Antibody Fv design against a Clostridium perfringens DUF2442 domain-containing protein

Target sequence: MSHIFLGVAPLDGYLLKFYLNSGGFALLDMKPFLEQGDFIILKDLKLFKTVKLDELQGIEWDSVNLSLSRDTIIANMY

Starting Fv: VH: QVQLQQSGAELMKPGASVKISCKSTGYTFTGYSMEWIKQRPGHGLEWIGEIYPGSGDTNYNEKFKGKATFTADTSSNTAYMQLSSLTFEDSAVYYCARGPHKYSGSPLLYWGQGTSVTVSS VL: DIVMTQSPSSLSASLGGRVTITCKASQDISDRLGWYQHRPGKGPRLLIHYSNIRAPGIPSRFSGGGSGRDYSFNISNLEPEDIATYYCLQWKSPRTFGGGTKLEIK

Backbone model:
Amino acid sequence: MSHIFLGVAPLDGYLLKFYLNSGGFALLDMKPFLEQGDFIILKDLKLFKTVKLDELQGIEWDSVNLSLSRDTIIANMY
Amino acid sequence: QVQLQQSGAELMKPGASVKISCKSTGYTFTGYSMEWIKQRPGHGLEWIGEIYPGSGDTNYNEKFKGKATFTADTSSNTAYMQLSSLTFEDSAVYYCARGPHKYSGSPLLYWGQGTSVTVSS
Amino acid sequence: DIVMTQSPSSLSASLGGRVTITCKASQDISDRLGWYQHRPGKGPRLLIHYSNIRAPGIPSRFSGGGSGRDYSFNISNLEPEDIATYYCLQWKSPRTFGGGTKLEIK
């Protein structure tokens, strides 16, 4: 069964916690992404904390027009 | 609510050009790509290409280079596709669909209602 | 280009029944595969993405599966509104669609 994300929560240290349909969770370290291009703006914690799931099992920061696809999340989460 | 509203049906003669519009509401137009898809009876669906309205960058399926040209007007949140040198094979329904942010691959969730183009003598 | 071979090209089934549609990719697409319903006069509707995940608001009688190159799509408990053409779409590379499956319900 593929992971289905039920929610996402920002944690200290620019981590994202994904709640899984299996009842567990996965973590994504956003620090590598914050060194790249448009994602640098998310170093501002007020913006970082606005993260939410999108309709396609990815995440978005809608106020700043940023997103990561499910593909990217799965490839980098632990 | 994300909505893509396409322009109306077109009846065209061979050799002419036509310009189809796709007006976006309910999201930030420059934050996503706009993709174009052709549906010809008996031939299924074909991806024509995409434009990133924020940068103006375009990518075309090689089959449609020289046939299709994409533009976007960020002041009206409207994407356009022009089809040139129309032939009977250009008779189809054409869809716009909202594509991903620049750094993502994704499915297409939001589609326009389609624009029918009929090319006849 | 990644070629998507979809079968069958047409189906006829009874109300309340079950159908299965398949797509085979010419190379591994690593679950970057979606299933769409297309009714005339409307834009295609995303039903399943990433091989087996239902899109928002899609009922559980629609399901998908498979991996690598081989993917399947199922509709159970067929309803009259399921009369449509169904397509797979891959996005591992520039988008290509399967040839479509026209579903009729008798």
């Amino acid at each position: 069964m593929s992971h289905i994300f039920l929610g996402v929560a920002p944690l200290d240290g620019y981590l994202l916690k994904f709640y899984l349909n299996s009842g567990g969770f996965a973590l994504l370290d956003m620090k590598p992404f914050l060194e790249q291009g448009d994602f640098i703006i998310l170093k501002d914690l007020k913006l970082f904390k606005t993260v939410k799931l999108d309709e396609l099992q990815g995440i978005e920061w809608d106020s700043v027009n940023l997103s990561l696809s499910r593909d990217t999340i799965i490839a980098n989460m632990y | 609510q994300v909505q893509l509203q396409q322009s109306g049906a077109e009846l065209m003669k061979p050799g002419a050009s036509v310009k189809i519009s796709c007006k976006s509401t309910g999201y930030t137009f420059t934050g996503y790509s706009m993709e174009w898809i052709k549906q010809r009876p008996g031939h299924g669906l074909e991806w024509i290409g995409e434009i990133y309205p924020g940068s103006g960058d375009t990518n075309y399926n090689e089959k449609f280079k020289g046939k299709a040209t994409f533009t976007a007007d960020t002041s009206s949140n409207t994407a356009y596709m022009q089809l040139s040198s129309l032939t009977f094979e250009d008779s189809a329904v054409y869809y716009c669909a909202r594509g991903p942010h620049k750094y993502s691959g994704s499915p297409l969730l939001y589609w326009g209602q389609g624009t029918s183009v009929t090319v006849s003598s | 280009d990644i070629v998507m071979t979809q079968s069958p090209s047409s189906l006829s089934a009874s109300l309340g029944g079950r159908v299965t549609i398949t797509c085979k990719a010419s190379q591994d697409i690593s679950d970057r595969l979606g299933w769409y319903q297309h009714r005339p006069g409307k834009g295609p509707r995303l039903l399943i993405h990433y091989s087996n995940i239902r899109a928002p608001g899609i009922p559980s009688r629609f399901s998908g599966g498979g991996s690598g190159r081989d993917y399947s799509f199922n509709i159970s408990n067929l309803e009259p509104e399921d009369i449509a053409t169904y397509y797979c779409l891959q996005w591992k590379s520039p988008r290509t669609f399967g040839g479509g499956t026209k579903l009729e319900i008798k």

The site combined the target's Glu55–Ser69 stretch, the helical residues Arg70 and Asp71, and Ser2 near the N-terminus. CDR-H3 lay against target Glu55, Leu56 and Asn65–Ser67, while the light chain covered Gln57, Arg70 and Asp71. Residues are numbered sequentially along each chain, without an antibody numbering scheme. All structures and binding effects here were computed, and none was measured. Each variant was built on the current lead, initially the starting Fv, and compared with it.

Variant 1. Heavy-chain Y103R in CDR-H3 was paired with light-chain P56Q in CDR-L2. The tyrosine had grazed target Asp38 and Phe39, and the proline target Glu55. Predicted binding was essentially unchanged, so neither was kept. The arginine found no steady partner, and the glutamine stayed as peripheral as the proline.

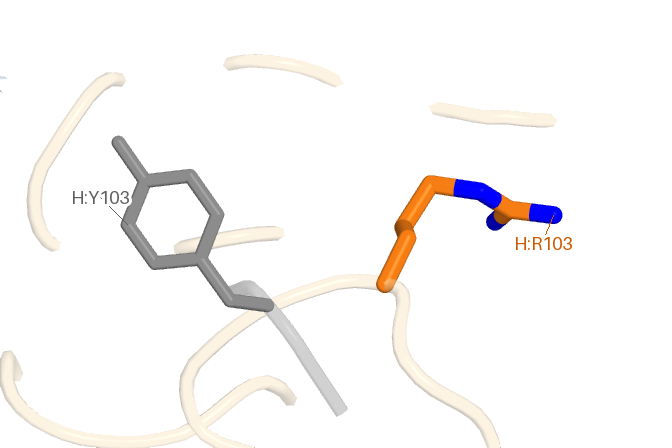
Heavy-chain Y103R with the old binder laid onto the new pose, the old side chain gray and the new orange; target residues, blue in these close-ups, are too distant to be drawn. These views use one predicted model apiece and draw its polar contacts as dashes; the text follows the consensus of the predictions, so the two can differ.

Variant 2. H101R replaced a heavy-chain CDR-H3 histidine that rested on target Asn65, Leu66 and Ser67 and hydrogen-bonded to the Asn65 backbone. Predicted binding was stronger, and this became the current lead. Arg101 still lay against Asn65 and Leu66 but also formed salt bridges with target Glu60 and Asp62. Its length and positive charge probably suited this acidic patch.

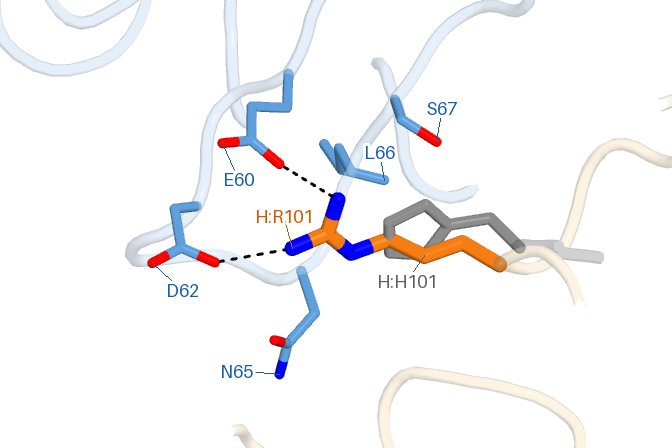
Heavy-chain H101R with target Glu60, Asp62 and Asn65–Ser67.

Variant 3. Heavy-chain S104N in CDR-H3 accompanied light-chain R32D in CDR-L1. The serine had brushed target Ser69, and the arginine had formed a salt bridge with target Asp71. The pair made predicted binding much weaker and was dropped. No reliable pose emerged. Repulsion between the new aspartate and Asp71 was plausible, but the substitutions were not tested separately.

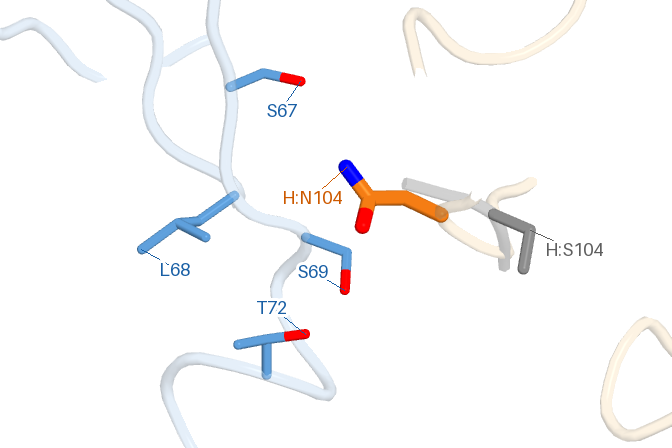
Heavy-chain S104N with target Ser67, Leu68, Ser69 and Thr72.

Variant 4. Heavy-chain R101I exchanged the arginine paired with target Glu60 and Asp62 for a branched hydrophobic residue. Predicted binding was far weaker, and Arg101 stayed. The complex could not be modelled with confidence, though an isoleucine would be expected to offer those carboxylates nothing.

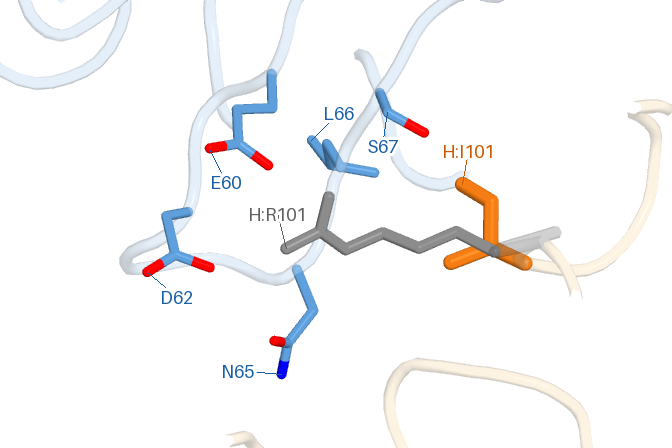
Heavy-chain R101I laid onto the earlier design's pose, with target Glu60, Asp62 and Asn65–Ser67.

Variant 5. Heavy-chain Y103M altered a tyrosine with no steady target contact in the current lead. The model predicted weaker binding, so the tyrosine remained. Methionine found no partner either, and heavy-chain Arg101 gained a hydrogen bond to target Asn65. These contacts did not explain the decline.

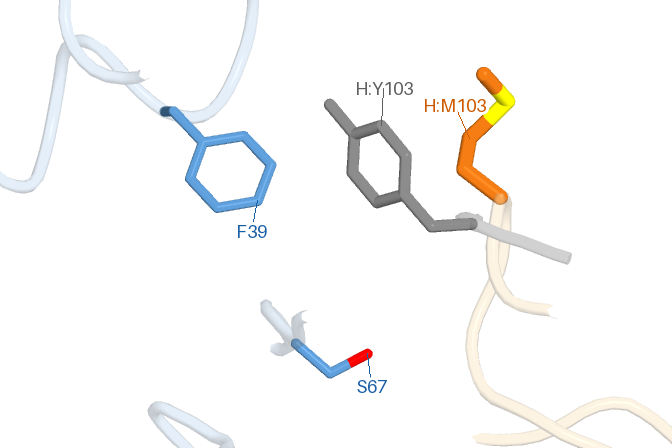
Heavy-chain Y103M with target Phe39 and Ser67.

Variant 6. Heavy-chain R101G removed the side chain that reached target Glu60 and Asp62 and lay along Asn65 and Leu66. With predicted binding weaker, it was set aside. Glycine only skimmed target Ser67. Heavy-chain Tyr32 gained a hydrogen bond to Glu60 and light-chain Ile53 met target Ile4, apparently too little to replace the salt bridges.

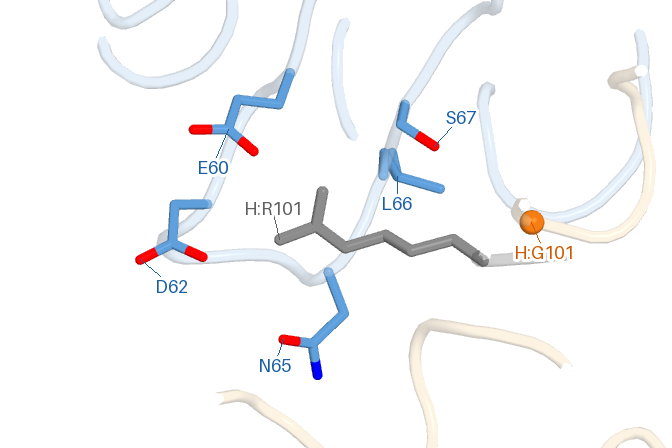
Heavy-chain R101G with target Glu60, Asp62 and Asn65–Ser67.

Variant 7. Heavy-chain R101Q put a neutral amide in place of the arginine bridging to target Glu60 and Asp62. Much weaker predicted binding left the current lead in place. Glutamine touched target Leu66 and hydrogen-bonded to Ser67 and the Asn65 backbone, but made no salt bridge. Polarity alone seemed insufficient, although the contacts did not explain why it fared worse than glycine.

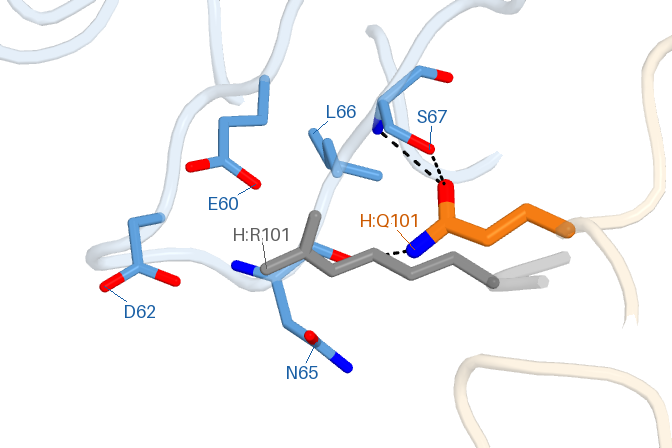
Heavy-chain R101Q with target Glu60, Asp62 and Asn65–Ser67.

Variant 8. Heavy-chain P107A changed a CDR-H3 proline that sat against target Leu56. Predicted binding became much stronger, and the substitution joined H101R in the current lead. Alanine hardly reached Leu56, while heavy-chain Arg101 gained a hydrogen bond to target Asn65. Removing the ring's bulk or backbone constraint may have let the loop settle better.

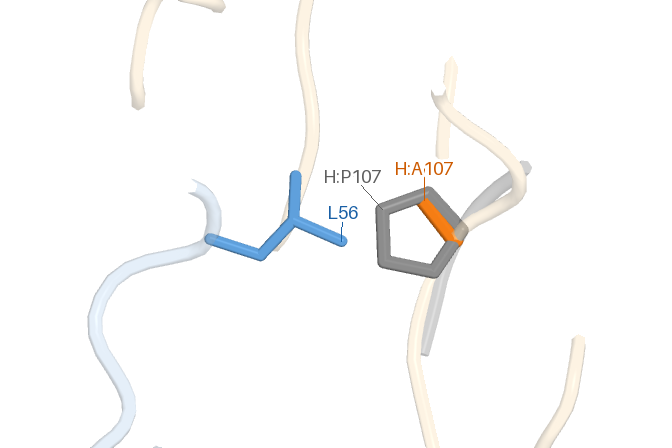
Heavy-chain P107A with target Leu56.

Variant 9. Light-chain R32Q neutralized the residue that lay against target Asp71 and formed a salt bridge with it. The variant had weaker predicted binding and was not retained. Glutamine still touched Asp71, but light-chain Tyr50 no longer packed there. The missing charge pairing was the likely cost.

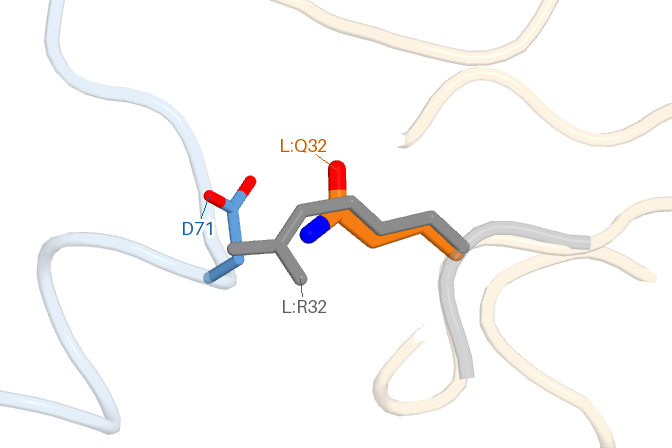
Light-chain R32Q with target Asp71.

Variant 10. Light-chain Y50F removed the hydroxyl from a CDR-L2 tyrosine that contacted target Arg70 and Asp71 and, in this lead, hydrogen-bonded to Asp71. Predicted binding was far weaker, so Tyr50 stayed. Phenylalanine kept the packing and extended it to target Ile74, but could not make the hydrogen bond. This charged surface appeared to favor a polar tip on the ring.

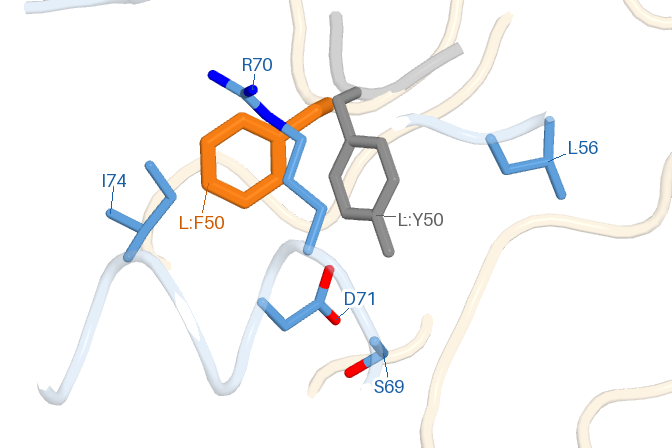
Light-chain Y50F with target Leu56, Ser69, Arg70, Asp71 and Ile74.

Variant 11. Heavy-chain Y103L was combined with light-chain N52I in CDR-L2. The tyrosine by then rested on target Asp38 and Phe39, and the asparagine hydrogen-bonded to target Ser2. Together they gave weaker predicted binding and were discarded. Leucine made no steady contact, isoleucine merely packed against Ser2, and light-chain Tyr50 lost its hydrogen bond to target Asp71. Either substitution could have been responsible.

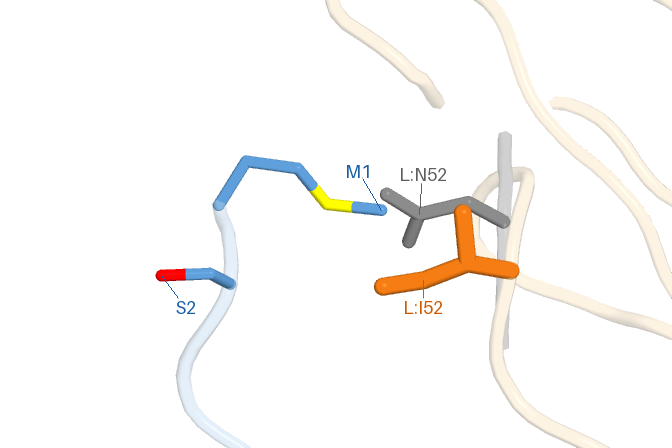
Light-chain N52I with target Met1 and Ser2.

Variant 12. Light-chain R32I placed a hydrophobic side chain where arginine had paired with target Asp71. Predicted binding was substantially weaker, and the arginine was retained. Isoleucine scarcely reached Asp71. On the heavy chain, Arg98 gained a salt bridge to target Glu55, Tyr103 made a backbone hydrogen bond with target Ser69, and Ala107 replaced Leu109 against target Leu56. These shifts apparently could not offset leaving Asp71 without its charged partner.

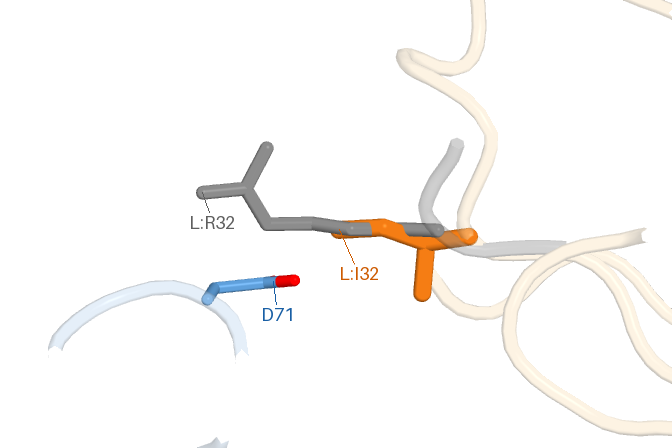
Light-chain R32I with target Asp71.

Variant 13. Heavy-chain G31L in CDR-H1 came with light-chain D31P in CDR-L1. The glycine had just grazed target Asn65, and the aspartate had no steady contact. Stronger predicted binding made this the current lead. Leucine covered target Ser63, Val64 and Asn65, and proline met target Asp71. Heavy-chain Tyr32 hydrogen-bonded to target Glu60, while heavy-chain Arg101 packed against Glu60 and bonded to the target's Trp61 backbone. Arg101 gave up its Asp62 salt bridge and Asn65 hydrogen bond, and light-chain Tyr50 its bond to Asp71. Added packing or removal of a negative charge near Asp71 may have helped, but neither substitution was isolated.

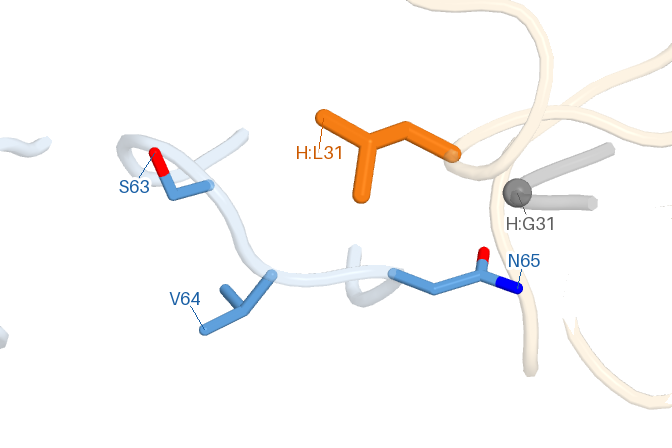
Heavy-chain G31L with target Ser63, Val64 and Asn65.

Variant 14. Light-chain N52S shortened an asparagine that now only brushed target Ser2. Predicted binding held about level, and the current lead stood. Serine made no steady contact, and heavy-chain Ser104 lost a hydrogen bond to the target's Ser69 backbone. Light-chain position 52 seemed to contribute little in this lead.

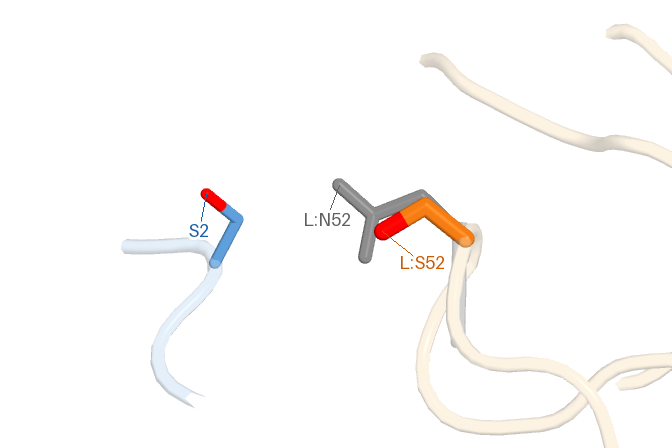
Light-chain N52S with target Ser2.

Variant 15. Light-chain Y50L replaced the ring lying against target Arg70 and Asp71 with an aliphatic side chain. It was predicted to bind more weakly and was not adopted. Leucine touched both residues, but light-chain Arg32 stopped packing against Asp71 and heavy-chain Ser104 lost its bond to the target's Ser69 backbone. Tyrosine's shape and polarity may have supported these neighboring contacts.

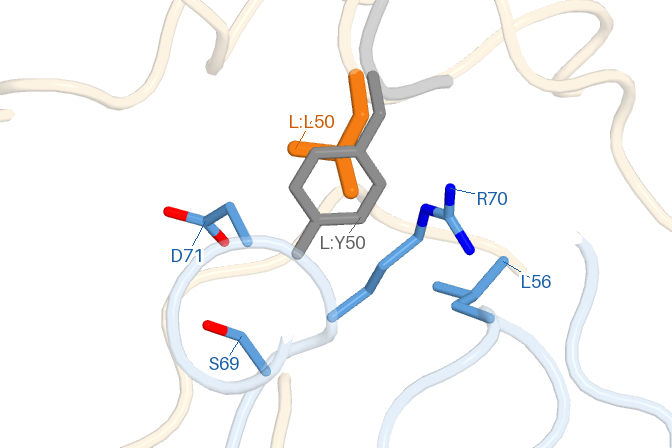
Light-chain Y50L with target Leu56, Ser69, Arg70 and Asp71.

Variant 16. Heavy-chain A107V enlarged the alanine at the edge of target Leu56. Predicted binding was weaker, so alanine stayed. Valine packed against Leu56, and light-chain Tyr50 regained its hydrogen bond to target Asp71. However, heavy-chain Ser104 lost its bond to the target's Ser69 backbone, and light-chain Arg32 its packing against Asp71. As with proline, extra bulk here may have hindered the loop's fit.

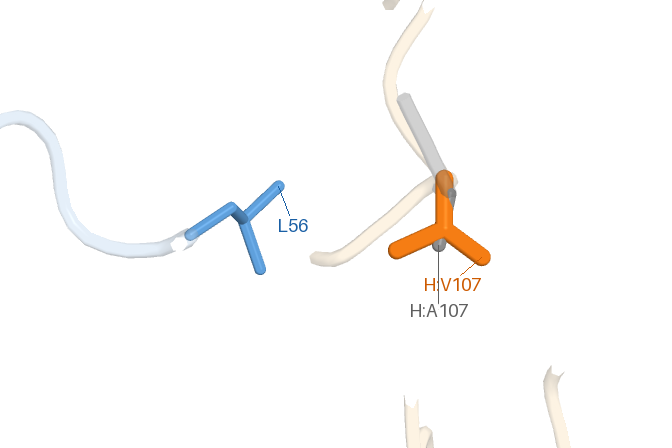
Heavy-chain A107V with target Leu56.

The best design overall was variant 13, carrying heavy-chain G31L, H101R and P107A with light-chain D31P. Its predicted binding was far stronger than that of the starting Fv, and its interface was modelled with confidence.

Final Fv: VH: QVQLQQSGAELMKPGASVKISCKSTGYTFTLYSMEWIKQRPGHGLEWIGEIYPGSGDTNYNEKFKGKATFTADTSSNTAYMQLSSLTFEDSAVYYCARGPRKYSGSALLYWGQGTSVTVSS VL: DIVMTQSPSSLSASLGGRVTITCKASQDISPRLGWYQHRPGKGPRLLIHYSNIRAPGIPSRFSGGGSGRDYSFNISNLEPEDIATYYCLQWKSPRTFGGGTKLEIK

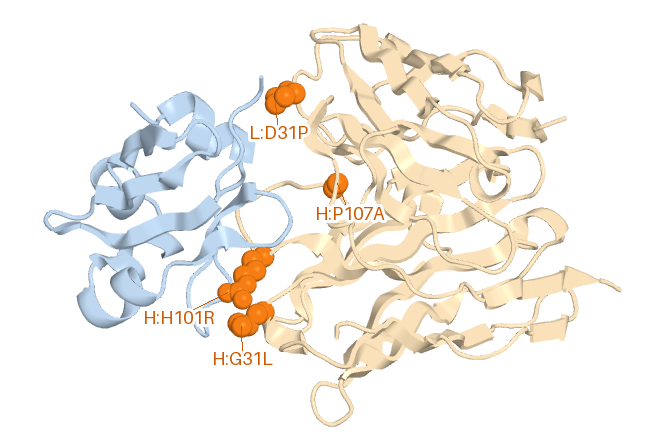
The final complex, with the target pale blue, the binder pale orange and side chains that differ from the start shown as orange spheres.

The predictions favored positive charge facing the target's acidic residues: heavy-chain Arg101 at Glu60 and light-chain Arg32 at Asp71. They also favored tyrosine at light-chain position 50, against target Arg70 and Asp71, and a small alanine at heavy-chain position 107. Heavy-chain Leu31 and light-chain Pro31 were supported only as a pair.

In the final model, heavy-chain Lys102 and Ser104 hydrogen-bonded along the target's Asn65–Ser69 stretch, and heavy-chain Tyr103 reached target Asp38 and Phe39. Heavy-chain Leu109 and Tyr110, with light-chain His49, covered target Glu55–Gln57, although these binder positions were never varied.

The predictions argued against uncharged replacements for either arginine, purely hydrophobic residues at light-chain position 50, methionine at heavy-chain position 103, and proline or valine at heavy-chain position 107. Extra hydrophobic contact was not enough where it cost a polar interaction or seemed to crowd CDR-H3.